The starting design is an 81-residue minibinder that lays its first two helices and the loop between them against a largely helical target, a DUF86 domain-containing protein from Bacteroidota.

Target: MADDIKKFLQDILTCVVSIDIHLQNKRDYNLYTSNITIQRTVERELEIIGEAMNRVLLLKPDIEISFARIIVDLRNKVIHAYDAVNNDSIWKIIIKDIPILKAEVEALLKK

Starting design: ESEFAKFAKELTKKLLKLGYSYEKITEIVEDDGEAFLNYYEGIINSSDPNSKEAKEARKEYKEDSKAMKKIIKALKKKAKQ

Computed backbone of the complex, before any changes:
């Protein structure tokens, strides 16, 4: 695997781990929706993930990452919206898309 | 089929293809199942009990809880084989 792609995949994994840490490893919906600092931090981590994913797709468009386009599109929404993205939409990404992304990135980095 | 059941089926399929053991898959699926239940529980606890939102969330919690127990039992059986 090219060193540039590996670097961006490592950045994605770091951000995914950081999201878990900021959620205190306990995916608590009410904690997320009641805490603007956590919301802003998670949104920033998703933005970084989306930028890194965009870089990966430019270098290897056929990479086996199931939700790559959705994650890139989320970055665009976060960048262009001063108003927060809908919290339920973000939360569904955290509990559905992020676990699959983490597993796929971990597997790619092991190769 | 419940929302969790659809998710767990897809997640398990992808993790198997990536070479994860059934023991590790069970751990991941159980953790994410708890996140699904927590989401619905959060809606139930923060909404008017008679609201459409709370009624839907109670239905989803029940369906996903049942699916989670069944799926985790099946995965644990596979992990012992």
């Amino acid at each position: 695997m090219a060193d540039d792609i590996k670097k961006f995949l490592q950045d994605i994994l770091t951000c995914v781990v950081s999201i878990d840490i900021h959620l205190q490893n306990k995916r608590d919906y009410n904690l997320y929706t009641s805490n603007i600092t956590i919301q802003r931090t998670v949104e920033r981590e998703l933005e970084i993930i989306g930028e890194a994913m965009n870089r990966v797709l430019l270098l290897k468009p056929d990479i086996e990452i199931s939700f790559a386009r959705i994650i890139v599109d989320l970055r665009n929404k976060v960048i262009h919206a001063y108003d927060a993205v809908n919290n339920d939409s973000i939360w569904k990404i955290i509990i559905k898309d992020i676990p699959i992304l983490k597993a796929e990135v971990e597997a790619l980095l092991k190769k | 089929e419940s929302e969790f059941a659809k998710f767990a089926k897809e997640l398990t399929k992808k993790l198997l293809k990536l070479g994860y053991s059934y023991e590790k898959i069970t751990e991941i699926v159980e953790d994410d199942g708890e996140a699904f239940l927590n989401y619905y529980e959060g809606i139930i606890n923060s909404s008017d009990p008679n609201s459409k939102e709370a009624k839907e969330a109670r239905k989803e919690y029940k369906e996903d809880s049942k699916a989670m127990k069944k799926i985790i039992k099946a995965l644990k059986k596979k992990a012992k084989q």

On helix 1, the binder's F7, L11 and K14 gather around target I100, L18 covers target A103, E104 and A107, and E3 pairs with target K96. On helix 2, D31 and D32 form salt bridges with target R27, while A35, F36 and Y39 lie along a patch that includes target Y29, W91 and I95. All structures and binding outcomes here are computed, with no measured affinity behind them.

Trial 1 is E3K+K14R+Y20D, and computed binding goes down sharply. No reliable pose remains. E3K turns the partner of target K96 into a like charge, K14R alters the side chain touching target S66 and I100, and Y20D puts an acid where tyrosine hydrogen-bonded to target E106. Either new charge could repel, but the three effects cannot be separated.

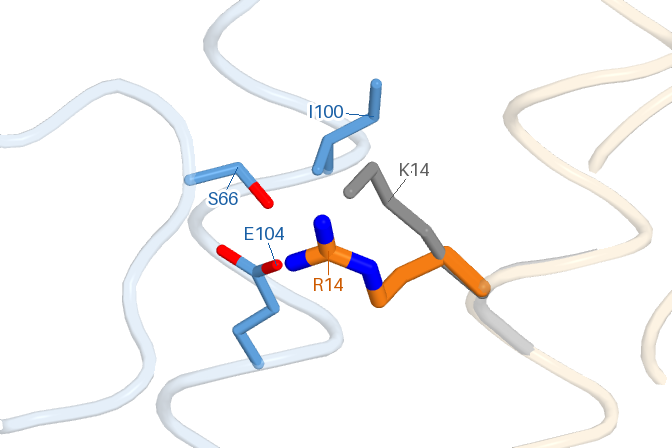
K14R near target S66, I100 and E104, overlaid on the parent pose, with the old side chain gray, the new one orange and target residues blue. Dashes in these pictures mark polar contacts in a single prediction; the discussion ignores those that don't recur across predictions.

In trial 2, N38D sends computed binding far down. The hydrogen bond to the backbone of target Y29 survives, but a carboxylate now sits beside target D28. That repulsion may contribute in this background, although contacts also shift farther away.

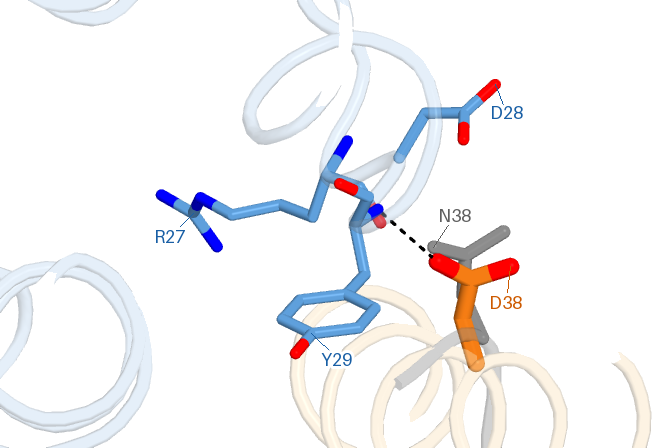
N38D with target R27, D28 and Y29.

Trial 3 makes A35N, and computed binding falls steeply. The alanine nestles against target R27 and I95, whereas asparagine gives no dependable pose. A larger, polar side chain probably fits poorly in so close a space.

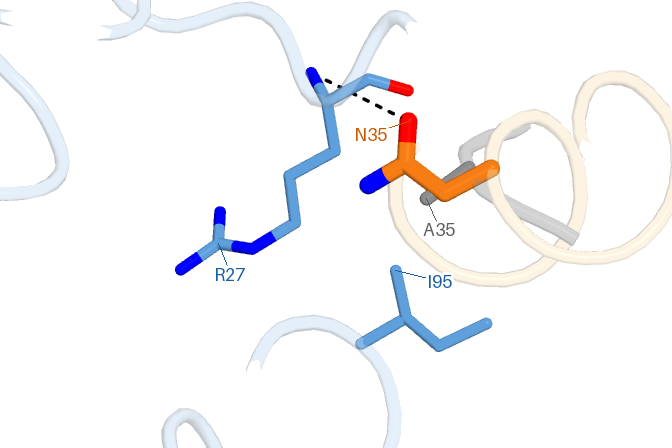
A35N beside target R27 and I95.

With D31H in trial 4, computed binding drops heavily. Histidine removes the charge that paired with target R27 and adds a bulky ring. Either could matter, and the placement is too uncertain to tell.

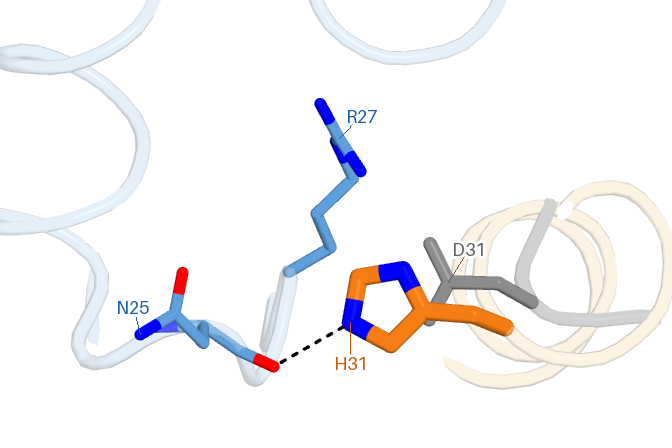
D31H near target N25 and R27.

Trial 5, F36Y, brings computed binding down. Both rings rest on target I95 and K96, so the contacts offer no explanation, though burying a hydroxyl may carry a cost.

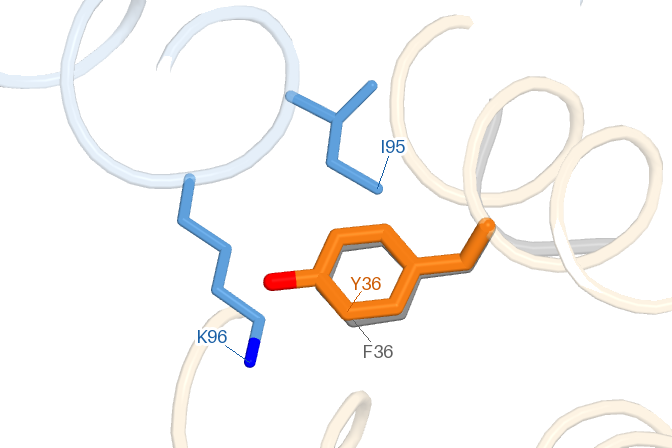
F36Y against target I95 and K96.

Trial 6 introduces D32Q, and computed binding goes up. Glutamine gives up the salt bridge to target R27 but stays against target P99. Helix 1 adjusts too, with F7 reaching target P99 and K14 packing against target A103 and E104. A neutral side chain may suit the proline's nonpolar surface better. This variant becomes the parent sequence.

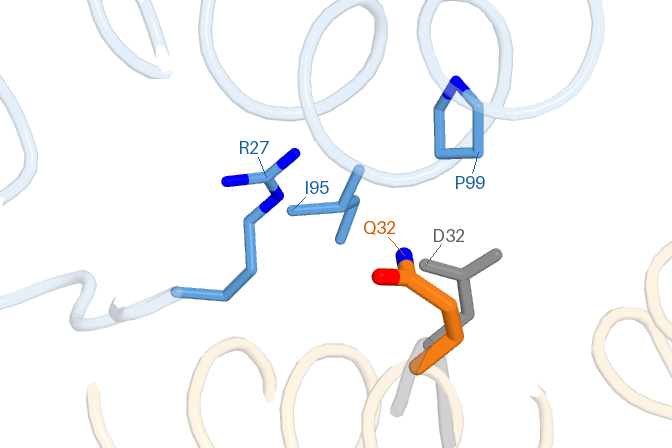
D32Q with target R27, I95 and P99.

For K78L in trial 7, computed binding goes down. Neither side chain holds a steady target contact from this site on helix 3, so the interface does not account for the loss.

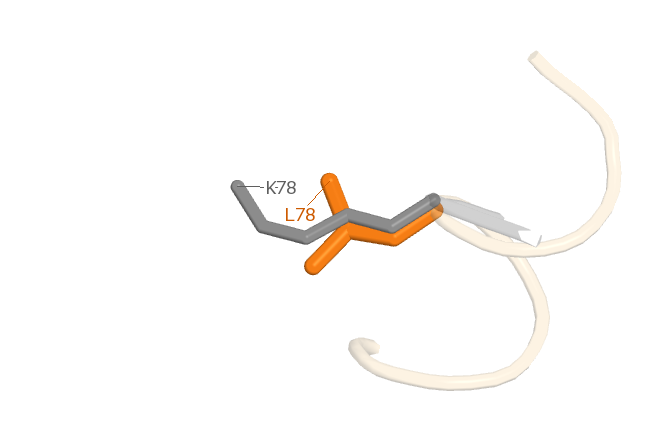
K78L, with no target residue close enough to draw.

Trial 8, E10I, leaves computed binding about level. Isoleucine still touches target I100 and removes a like charge near target E104, but the binder's L11 loses contact with target I100. The effects may cancel, and the parent sequence keeps E10.

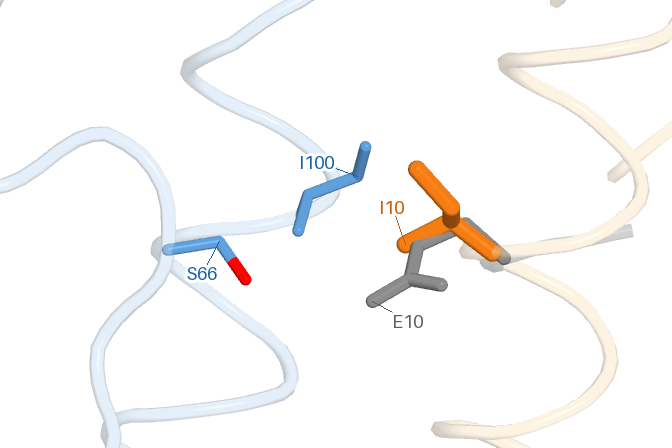
E10I near target S66 and I100.

In trial 9, K14E takes computed binding a long way down. The lysine lies across target I100 and A103 and forms a salt bridge with target E104. Glutamate would face that acid with its own negative charge, a likely reason that no convincing pose emerges.

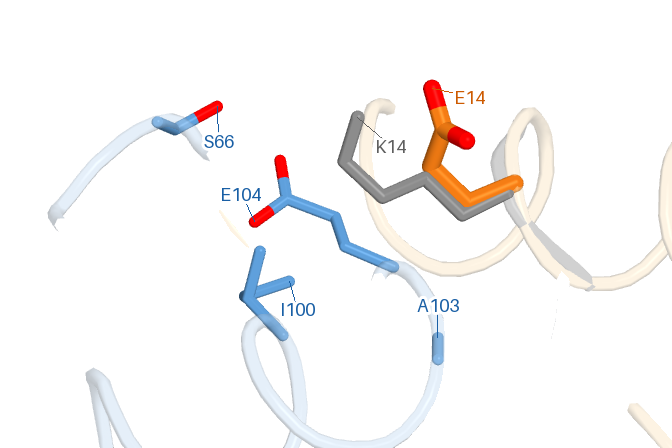
K14E overlaid on the parent pose, with target S66, I100, A103 and E104.

Trial 10 combines F7N+N38D+S46K, and computed binding goes up. Serine 46 had no lasting target contact, whereas lysine reaches target Y29 and forms a salt bridge with target D88. N7 keeps target K96 but lets go of P99 and I100. D38 again sits near target D28 while bonding to the Y29 backbone, so the mutation that fared badly alone is tolerated in this setting. The new lysine contacts are a plausible source of the gain, but no variant isolates them. All three mutations enter the parent sequence.

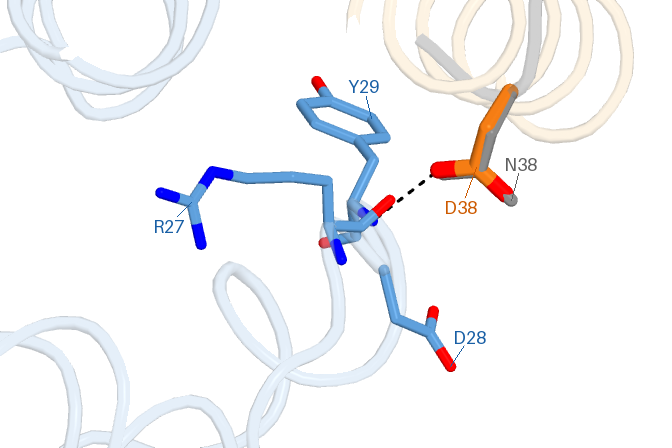
N38D, one of this trial's three mutations, with target R27, D28 and Y29.

With F36V in trial 11, computed binding declines. Phenylalanine sits against target I95, which the shorter valine only grazes, and the binder's E3 loses a salt bridge to target K92. Together with F36Y, this suggests a site that wants both reach and a nonpolar tip.

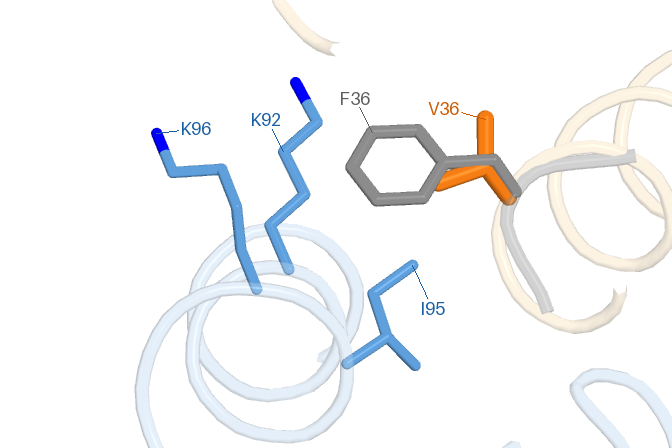
F36V near target K92, I95 and K96.

Trial 12 is Y39D, and computed binding plunges. The tyrosine spans target Y29, W91, K92 and I95, while the aspartate variant has no trustworthy pose. A short, charged group presumably cannot cover that largely nonpolar surface.

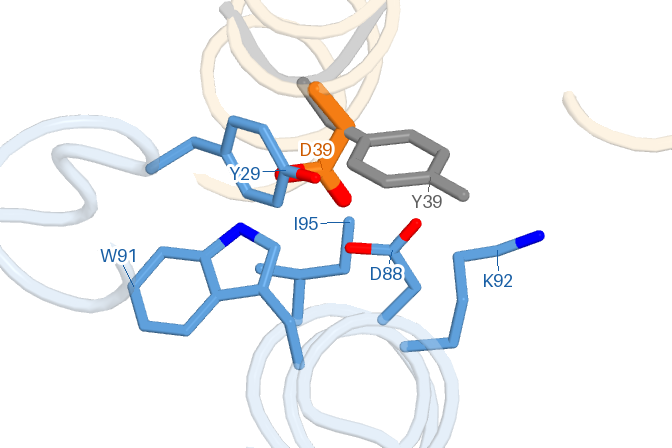
Y39D overlaid on the parent pose, with target Y29, D88, W91, K92 and I95.

In trial 13, L18A moves computed binding up. Alanine gives up leucine's contacts with target A103 and E104, keeps A107, and hydrogen-bonds through its backbone to target K110. Further along helix 1, N7 gains a hydrogen bond to the backbone of target K96, and E10 meets target I100. Less bulk may let the whole helix seat better. A18 joins the parent sequence.

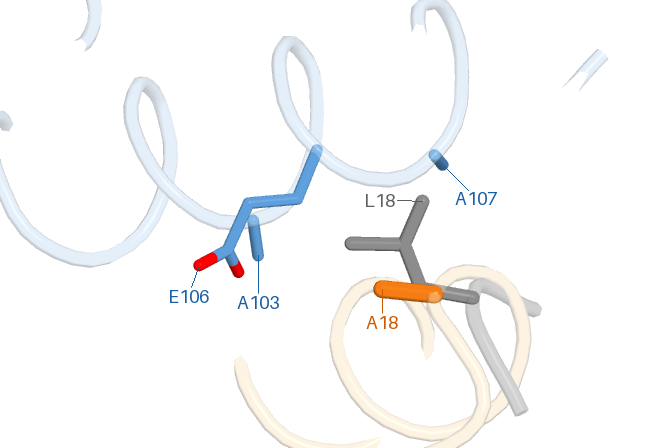
L18A with target A103, E106 and A107, the old binder overlaid on the new pose.

Trial 14 makes A18R, and computed binding goes down markedly. Arginine finds the backbone of target E64 and a salt bridge with target E104, but alanine's contacts with target A107 and K110 disappear, as do those N7 and E10 just gained. A large side chain here seems to unseat the helix, even when it finds partners.

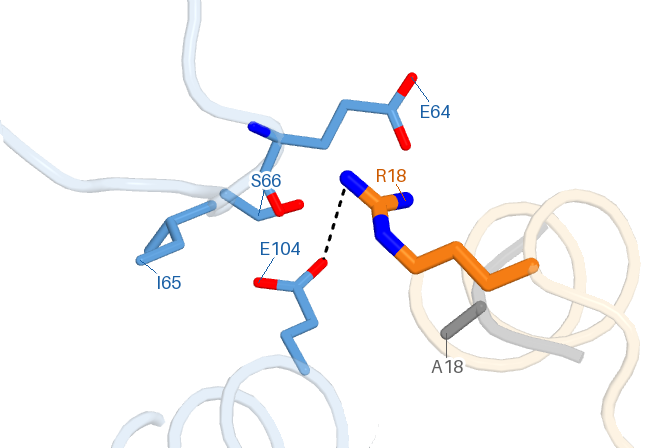
A18R with target E64, I65, S66 and E104, the old binder overlaid on the new pose.

After I43V in trial 15, computed binding is essentially unchanged. Isoleucine leans on target Y29, while valine merely brushes it and target D88. That packing appears to contribute little, and I43 stays.

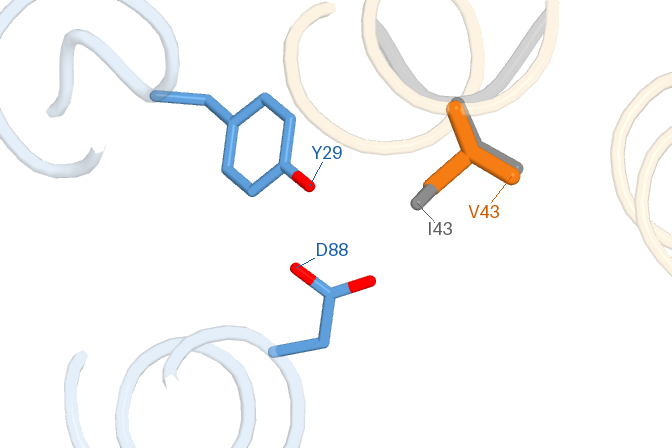
I43V near target Y29 and D88.

Trial 16, Y39F, holds computed binding roughly steady. Phenylalanine covers the same target Y29, W91, K92 and I95, and the binder's Y40 picks up a hydrogen bond to target K92. Set beside Y39D, this suggests that the ring matters and the hydroxyl is dispensable. The parent sequence retains Y39.

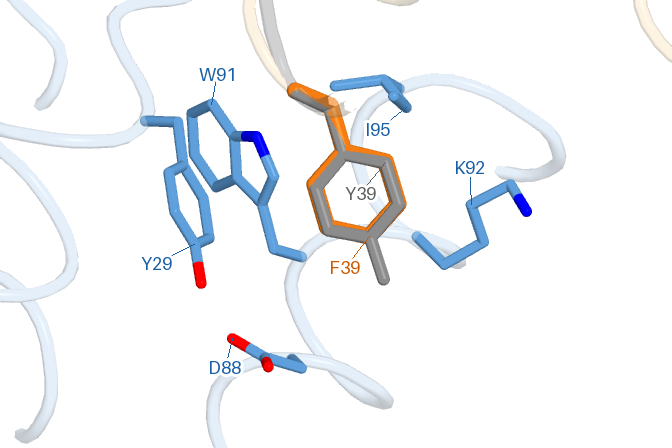
Y39F with target Y29, D88, W91, K92 and I95.

The best design overall comes from trial 13 and carries F7N+L18A+D32Q+N38D+S46K. Its predicted binding is far better than the start's, and its interface is modelled with confidence.

Final design: ESEFAKNAKELTKKLLKAGYSYEKITEIVEDQGEAFLDYYEGIINKSDPNSKEAKEARKEYKEDSKAMKKIIKALKKKAKQ

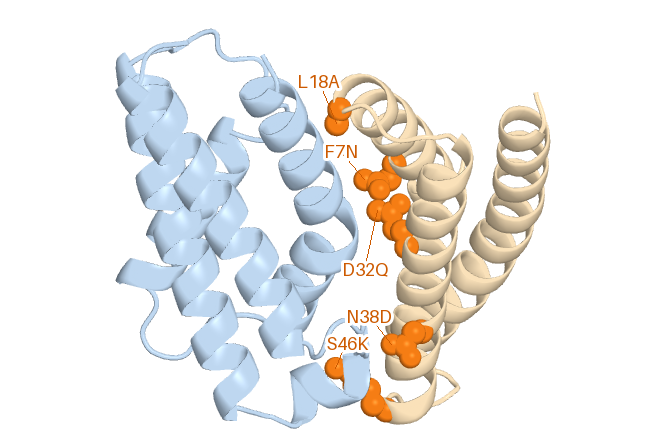
The final complex, with the target pale blue, the binder pale orange and side chains that differ from the start as orange spheres.

For this target, the predictions favor a nonpolar core on binder helix 2: an aromatic ring at 39 over target Y29, W91 and I95, phenylalanine at 36, and a small alanine at 35. At 32 they prefer glutamine to aspartate, and at 31 aspartate to histidine. On helix 1 they favor lysine at 14, facing target E104, and alanine at 18, beside target A107. Lysine at 46, reaching target D88, belongs to the favored design, though its benefit is seen only together with N7 and D38. Positions 10 and 43 tolerate the substitutions tried.

The predictions argue against acids at binder positions 14 and 39, bulk at 18, asparagine at 35, and either shrinking F36 or giving it a hydroxyl. An acid at 38, next to target D28, calls for caution, since it is tolerated only alongside other mutations.